The target is a bacterial BrnT family toxin.

Its sequence: MYDWDDAKREWTLETRGLDFADMDRFDWESALVANDGRADYGEVRFVAIGLLDGETCVVCYTHRGAGIRIISLRKASRKERNLYHGT

The starting nanobody, numbered sequentially like the target rather than by an antibody scheme: QVQLQESGGGLVQAGGSLRLSCAASERSSRIKAVGWFRQAPGREREFLAQIGLVLGATYYAESVKDRTTISRDNAKNTVYLEMNNLNADDTGIYFCAAGRSVIGIAAEYYDYWGQGTQVTVSS

Predicted starting complex, target first:
């Protein structure tokens, strides 16, 4: 189960061409996941590098109950793609 | 098939610490996460902590995060759970489990389970 802020979803779609709603097609089994050390909001956040429809993407998320809340979604940088494909 | 074996359980004094081990019988590229759960008598199985096996991402249940550490020794193919300041409510059977991704913390996301190890906290 995915959750998100509706305004952030719309902004991401308009500015990046990526839709949080497509995350049910994200390949979590092959994804690389680390704790997100940049966020300090009293909640634990994660960064995942993985494939969404063949595109290497980076999603920031947190756990909400048994599901997850999508915080941001973007295409991976060159360094991130190299890390993903090199491991 | 991957088999998981917990060890390190037993009788522990209140206020003490535990260190449990979860040894895997083999490495598998499909196993991406190990989690620890526990089950007290008459209660449902409770998630405690998870560690990702590729990059080491960790997540802890809120109720235990301040006194719990999950870690991995890659050379020994073993995951550890350490918990401090134990009390009677920590008594139960502790299970390790392995799953194919780090996204889920619910028991349904774990494909392989150990048999469990009893931890009993006494005063």
């Amino acid at each position: 189960m995915y959750d998100w802020d509706d305004a952030k979803r719309e902004w991401t779609l308009e500015t990046r061409g990526l839709d949080f709603a497509d995350m049910d097609r994200f390949d979590w089994e092959s994804a690389l996941v680390a704790n997100d050390g940049r966020a300090d909001y009293g909640e634990v956040r994660f960064v995942a590098i993985g494939l969404l429809d063949g595109e290497t993407c980076v999603v920031c998320y947190t756990h909400r109950g048994a599901g997850i809340r999508i915080i941001s979604l973007r295409k991976a940088s060159r360094k991130e793609r190299n890390l993903y494909h090199g491991t | 098939q991957v088999q998981l074996q917990e060890s390190g359980g037993g009788l522990v004094q209140a206020g003490g610490s535990l260190r449990l081990s979860c040894a895997a019988s083999e490495r598998s590229s499909r196993i991406k996460a190990v989690g620890w759960f526990r089950q007290a008598p008459g209660r449902e199985r409770e998630f405690l902590a998870q560690i990702g096996l590729v990059l080491g991402a960790t997540y802890y249940a809120e109720s235990v995060k301040d006194r719990t550490t999950i870690s991995r020794d890659n050379a020994k193919n073993t995951v550890y759970l350490e918990m401090n300041n134990l009390n009677a409510d920590d008594t139960g059977i502790y299970f390790c489990a392995a799953g194919r991704s780090v996204i889920g913390i619910a028991a349904e996301y774990y494909d392989y389970w150990g048999q469990g190890t009893q931890v009993t906290v006494s005063s």

All structures and binding outcomes here are predictions, and none has been checked by experiment.

We begin in the nanobody's CDR2 with L55F and A57V. L55 lies against the target's strand residues L32, V33 and A34, and A57 against its V33, A34 and F46. The variant scores far below the starting design, which remains our template for further mutations. No reliable binding pose emerges. Both side chains grow, so crowding against the strand is plausible, though we cannot say which is responsible.

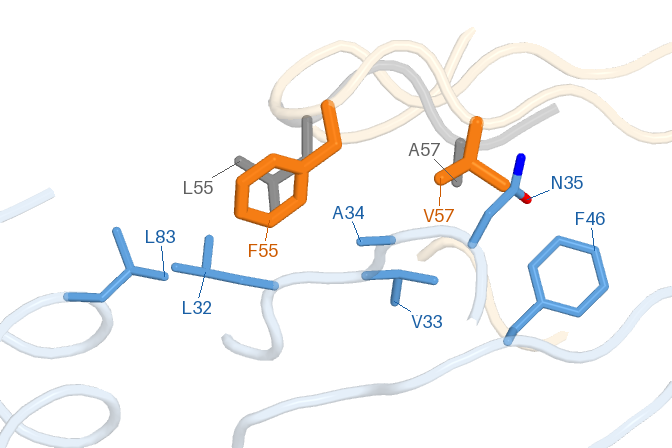
L55F and A57V near the target's L32, V33, A34 and F46, with old side chains gray, new ones orange and target residues blue. Here and below, any dashes link polar atoms that lie close in one sampled model; the description keeps to bonds found in a majority of the models.

Now to CDR3 and I103L, where the isoleucine meets the target's W28 and I68. The score is essentially unchanged, and we keep the template. Leucine holds both contacts and also reaches the target's M1, so this hydrophobic patch seems to accept either isomer.

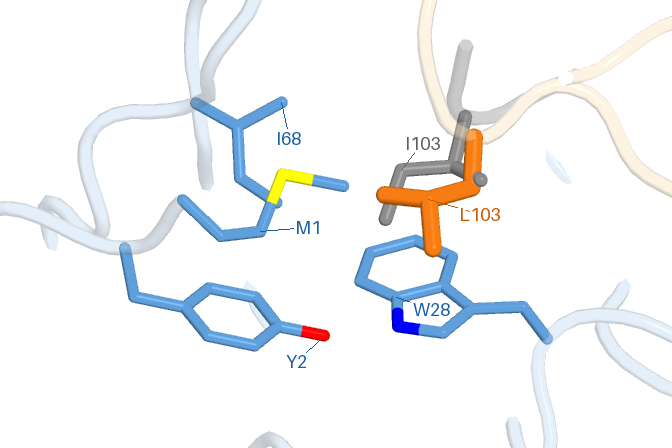
I103L with the target's M1, W28 and I68.

S101A removes a hydroxyl from a CDR3 residue resting on the target's W28. This mutation is expected to enhance affinity, and it enters the template. Alanine touches both W28 and E29 on the target's helix. A methyl group probably suits the tryptophan better than a hydroxyl that must shed water to sit there.

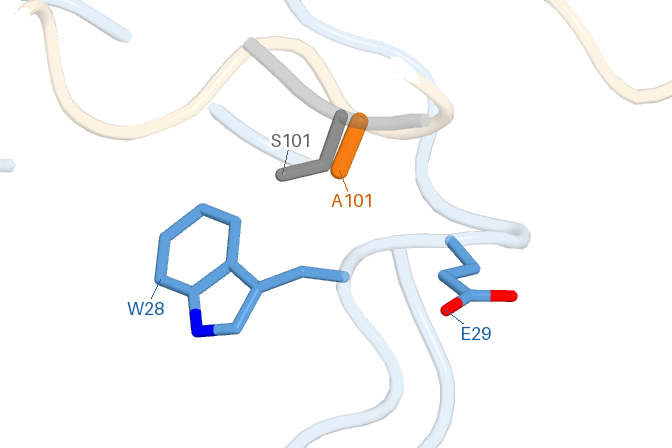
S101A beside the target's W28 and E29.

Next come L55Q and Y59Q in CDR2. The leucine covers the target's L32 to A34, and the tyrosine its V44, F46 and H63. The score falls far below the template's, with no dependable pose. Polar amides are likely poor substitutes on two largely hydrophobic patches.

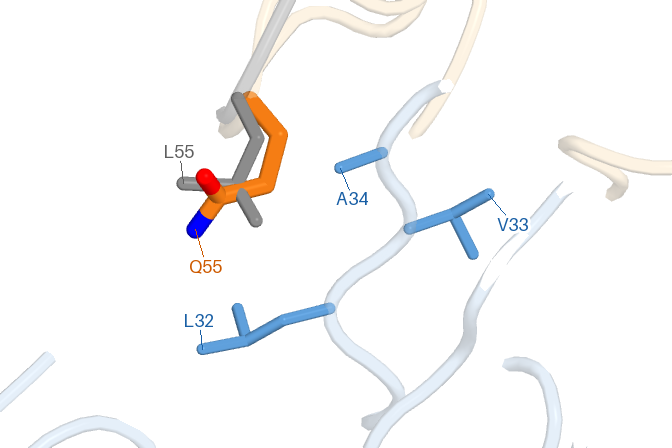
L55Q, laid onto the earlier design's pose, with the target's L32, V33 and A34.

Consider L55T, A57P and I105V together. L55 and A57 share the target's V33 and A34, L55 also meets its L32, and I105 in CDR3 just grazes its H63. The combination is expected to reduce affinity, so we set it aside. T55 hydrogen-bonds to the target's V33 backbone, P57 adds its F46, and V105 settles against its H63. Perhaps these gains cannot repay the loss of leucine's hydrophobic cover.

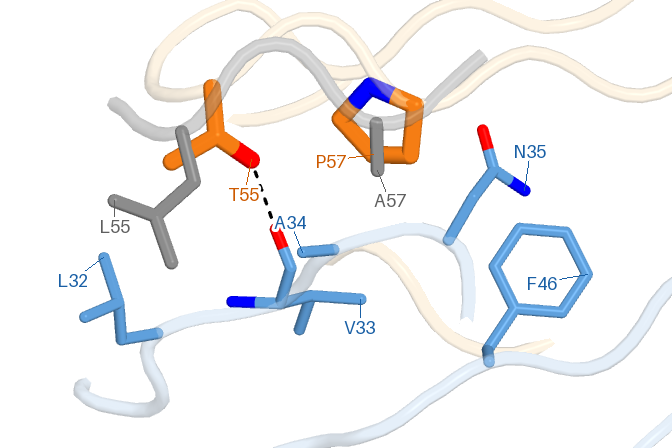
L55T and A57P along the target's L32 to N35 and F46.

We pair A101H with I103L. The alanine touches the target's W28 and E29, the isoleucine its W28 and I68. This variant scores below the template. Histidine keeps the same partners, and leucine again adds the target's M1. Since I103L alone was neutral earlier, the bulkier, more polar histidine is the likelier cause.

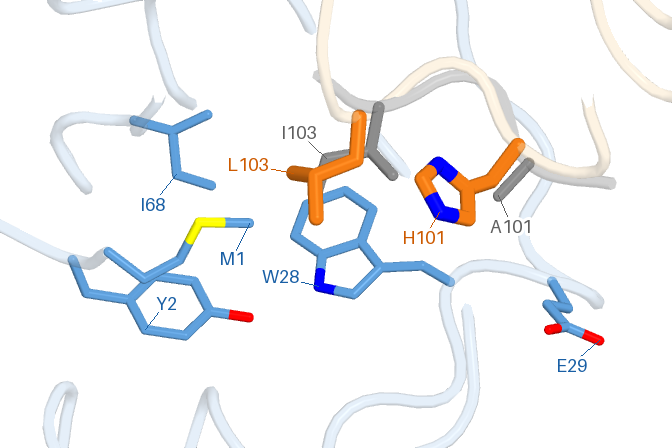
A101H and I103L around the target's M1, W28, E29 and I68.

What about K32H with A57G? The nanobody's K32, in CDR1, hydrogen-bonds to the backbone of the target's E29, while A57 sits on the target's V33 and A34. A large reduction in affinity is expected, and the complex cannot be placed with confidence. Histidine may lack lysine's reach, and glycine gives up a methyl group while loosening the loop. Either could matter.

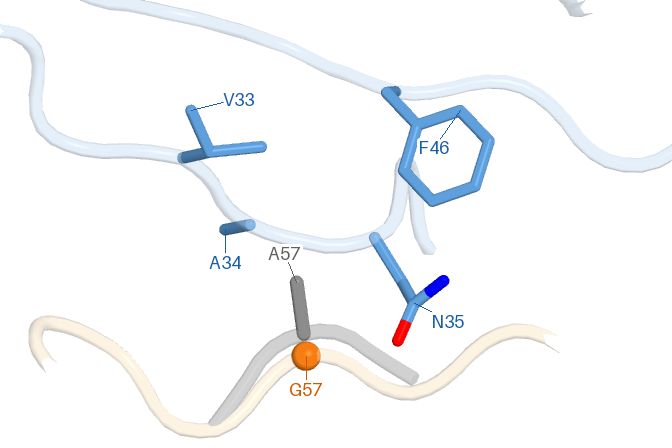
A57G, laid onto the earlier design's pose, near the target's V33, A34 and F46.

L55I and I105S alter the leucine on the target's L32 to A34 and the isoleucine at the edge of its H63. Together they score far below the template, again without a trustworthy pose. Branching closer to the backbone may fit poorly at 55, or serine may remove useful hydrophobic bulk from CDR3.

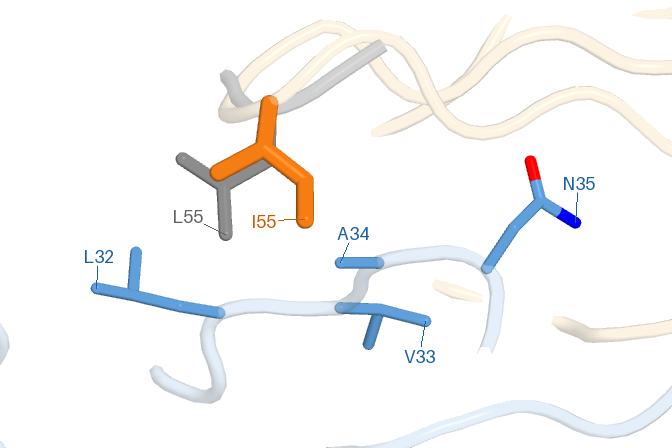
L55I, laid onto the earlier design's pose, against the target's L32 to N35.

Now two CDR3 charge changes, V102E and E108K. V102 touches the target's V33 and makes a backbone hydrogen bond to its Y61, whereas E108 has no lasting contact. The pair scores above the template and replaces it. E102 keeps V33 but loses the hydrogen bond, and K108 finds no steady partner. Elsewhere, I103 picks up the target's M1 and A106 its A66, while L55 leaves its A34. These shifts do not clearly explain the gain.

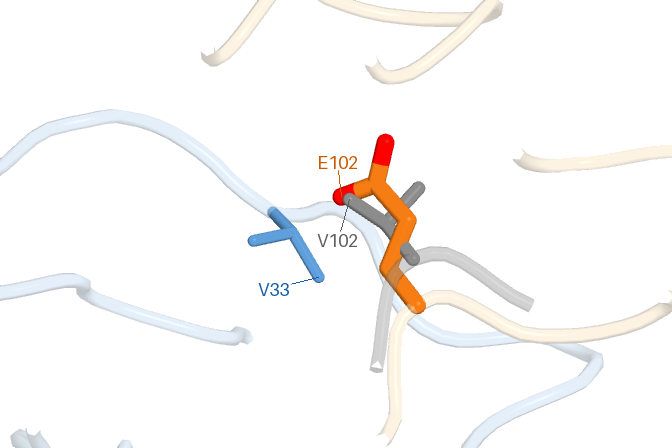
V102E next to the target's V33.

Back in CDR2, we try L55F, T58V and Y59V. L55 now rests on the target's L32 and V33, the T58 backbone hydrogen-bonds to its N35, and Y59 spans its V44, F46 and H63. Affinity is expected to drop sharply, and no convincing pose is found. Phenylalanine may again be too large at 55, and valine is probably too short to replace the tyrosine ring.

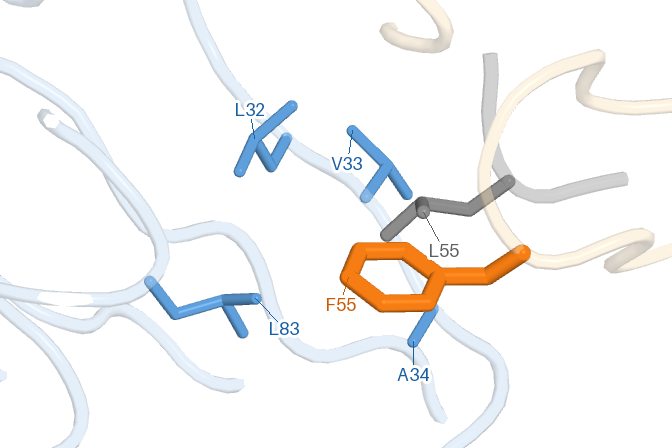
L55F near the target's L32, V33 and A34.

T58F comes with the reversion E102V. The threonine binds the target's N35 through its backbone, and the glutamate touches the target's V33. This variant scores above the template, so both mutations carry forward. F58 keeps the hydrogen bond and lays its ring against N35, while V102 stays on V33. The added ring contact may help, although the reversion could contribute too.

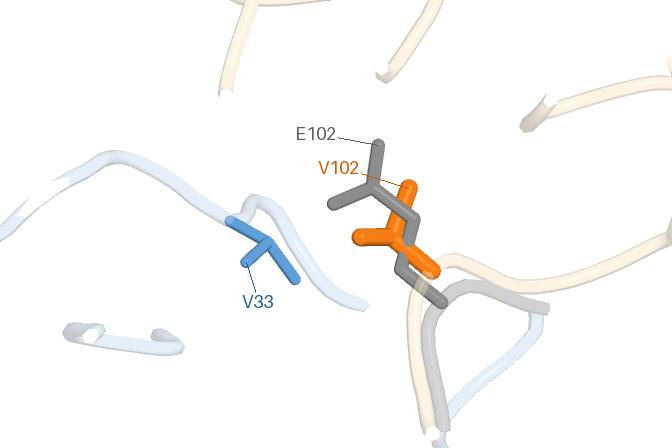
E102V beside the target's V33.

We then apply V102E with A107E, changing the valine on the target's V33 and a CDR3 alanine with no stable contact. The result scores far below the template. E102 still meets V33 and E107 engages nothing steadily. CDR2 gains some contacts, but the nanobody's K32 loses its bond to the target's E29. Because V102E was part of an earlier improvement, suspicion falls on A107E, or on adding two negative charges to one loop.

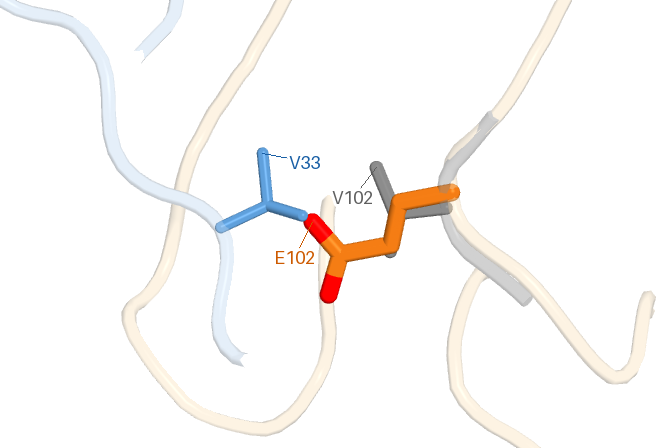
V102E with the target's V33.

Take Y59M and I103T. The tyrosine covers the target's V44, F46 and H63, and the isoleucine its M1, W28 and I68. These mutations are expected to reduce affinity. M59 no longer reaches V44. T103 gains a backbone hydrogen bond to H63 but lets go of M1 and I68. Thinner hydrophobic cover at both sites is a reasonable explanation.

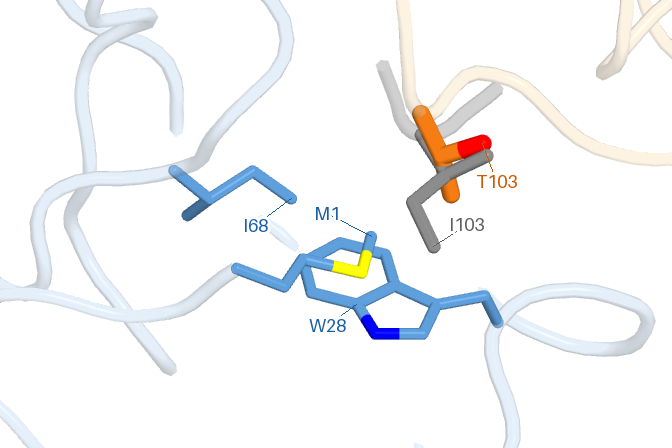
I103T among the target's M1, W28 and I68.

Three CDR3 mutations follow: G99A, V102E and Y109F. G99 has no regular partner, V102 touches the target's V33, and Y109 its M1. The trio is expected to enhance affinity and becomes the template. The new residues have the same contacts as the old. A57 regains the target's F46 and A106 its A66, yet R100 loses its salt bridge to the target's E29 and I103 slips off its I68. Alanine might steady the loop, but the contacts leave the cause open.

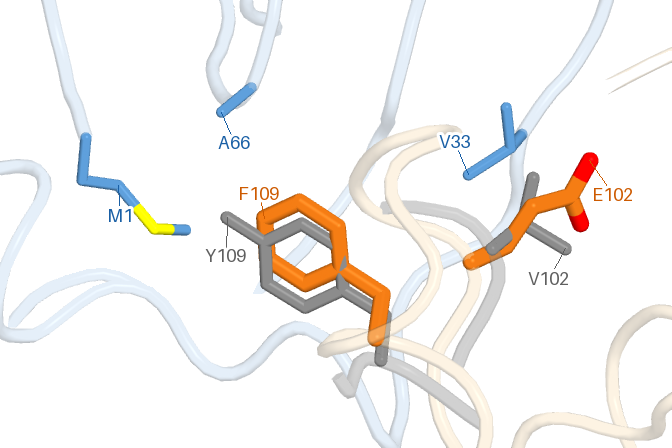
V102E and Y109F with the target's M1, V33 and A66.

Next are F58Y and E102F, at the residues meeting the target's N35 and V33, respectively. The variant scores above the template, and we adopt it. Y58 preserves both the ring contact and the backbone bond to N35. F102 bridges the target's V33 and F46 and hydrogen-bonds through its backbone to the target's Y61. The nanobody's Q50 now bonds to the target's H63, and the R100 salt bridge returns. The ring at 102 plausibly fills a hydrophobic space, though its effect is not separated from that of F58Y.

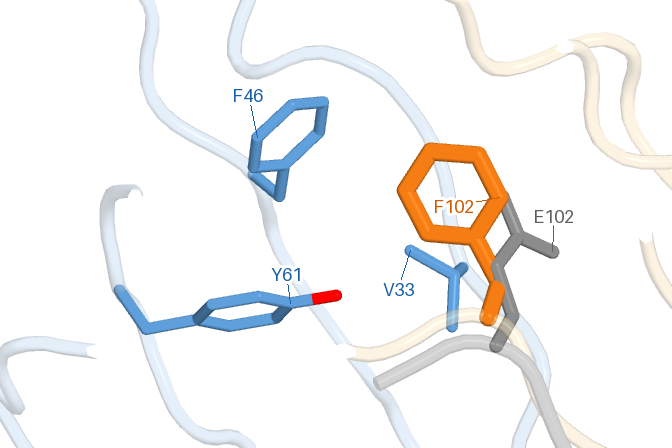
E102F with the target's V33, F46 and Y61.

Y59F and K108R are both conservative. Y59 lies on the target's V44, F46 and H63, and K108 only brushes its A66. The score is about level with the template's, which we retain. F59 keeps all three partners, suggesting that the ring matters more than the hydroxyl. R108 hydrogen-bonds to the A66 backbone, while F109 loses a contact with the target's G67.

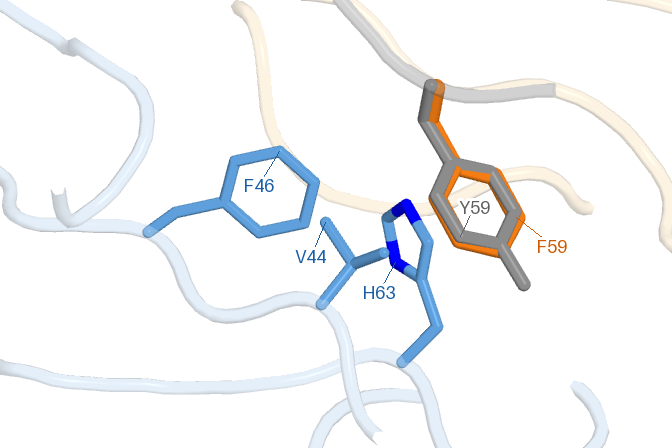
Y59F against the target's V44, F46 and H63.

With Y58E and I103V, we change the ring on the target's N35 and the isoleucine on its W28 and I68. Here a steep loss of affinity is expected. E58 keeps the backbone bond but not the side-chain contact, V103 keeps both partners, and F109 leaves the target's G67. Trading a ring for a charge may be costly, and the shorter valine may fit less snugly.

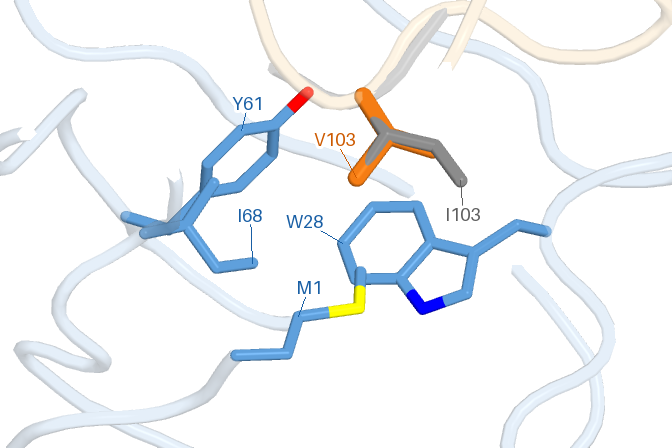
I103V near the target's W28, Y61 and I68.

A101Y and G104S enlarge two small CDR3 residues. The alanine meets the target's W28 and E29, and the glycine skims its H63 and I68. The variant scores far below the template. Y101 retains its partners and S104 bonds to the target's A66 backbone, but Q50 loses the target's H63, R100 loosens against its E29, and F109 loses its G67. Extra bulk may displace the loop, consistent with the histidine result at 101.

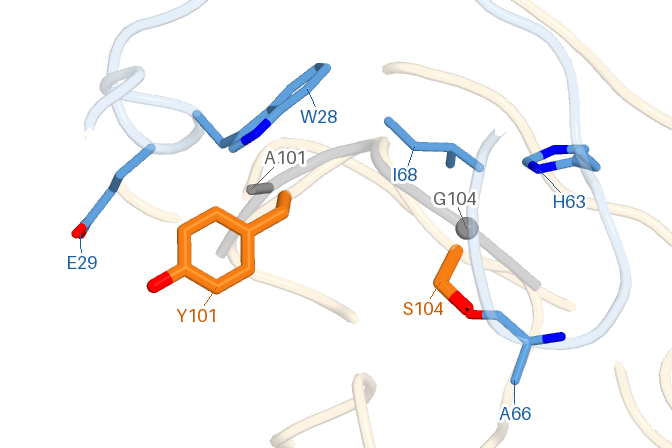
A101Y and G104S with the target's W28, E29, H63, A66 and I68.

F102L and I105L replace the ring on the target's V33 and F46 and the isoleucine on its H63. This pair scores below the template. L105 still touches H63, but L102 keeps only V33, losing F46 and the backbone bond to the target's Y61. Contacts from Q50, R100 and I103 also fall away. The ring may have helped seat the loop, although I105L could share the cost.

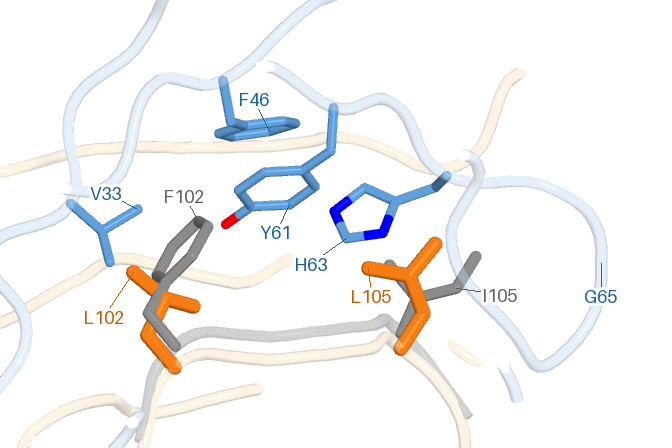
F102L and I105L with the target's V33, F46, Y61 and H63.

The best design is therefore the template formed by F58Y and E102F. It differs from the start by T58Y, G99A, S101A, V102F, E108K and Y109F, scores far above it, and has a confidently predicted interface.

Its sequence: QVQLQESGGGLVQAGGSLRLSCAASERSSRIKAVGWFRQAPGREREFLAQIGLVLGAYYYAESVKDRTTISRDNAKNTVYLEMNNLNADDTGIYFCAAARAFIGIAAKFYDYWGQGTQVTVSS

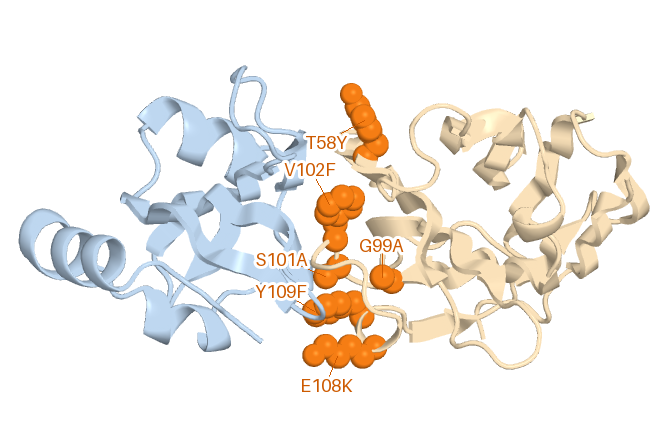
The final complex, with the target pale blue, the nanobody pale orange and the side chains that differ from the start as orange spheres.

So what does this target want? The predictions favor hydrophobic cover of its strands: leucine at nanobody position 55 and alanine at 57 over the target's L32 to A34, an aromatic ring at 58 beside its N35, tyrosine or phenylalanine at 59 over its V44, F46 and H63, and phenylalanine at 102 between its V33 and F46. Against the target's W28, they favor alanine at 101, the only gain traced to a single mutation, and isoleucine or leucine at 103. Around this core, the nanobody's K32 and R100 hold the target's E29, while Q50 and I105 meet its H63.

The predictions argue against replacing L55, enlarging 101, losing the rings at 58 and 59, shrinking 103, or placing an acid at 107. Those warnings all come from combined mutations, so each is an inference. And several variants gain a hydrogen bond without scoring higher, which suggests that a new polar contact is seldom worth disturbing the hydrophobic fit.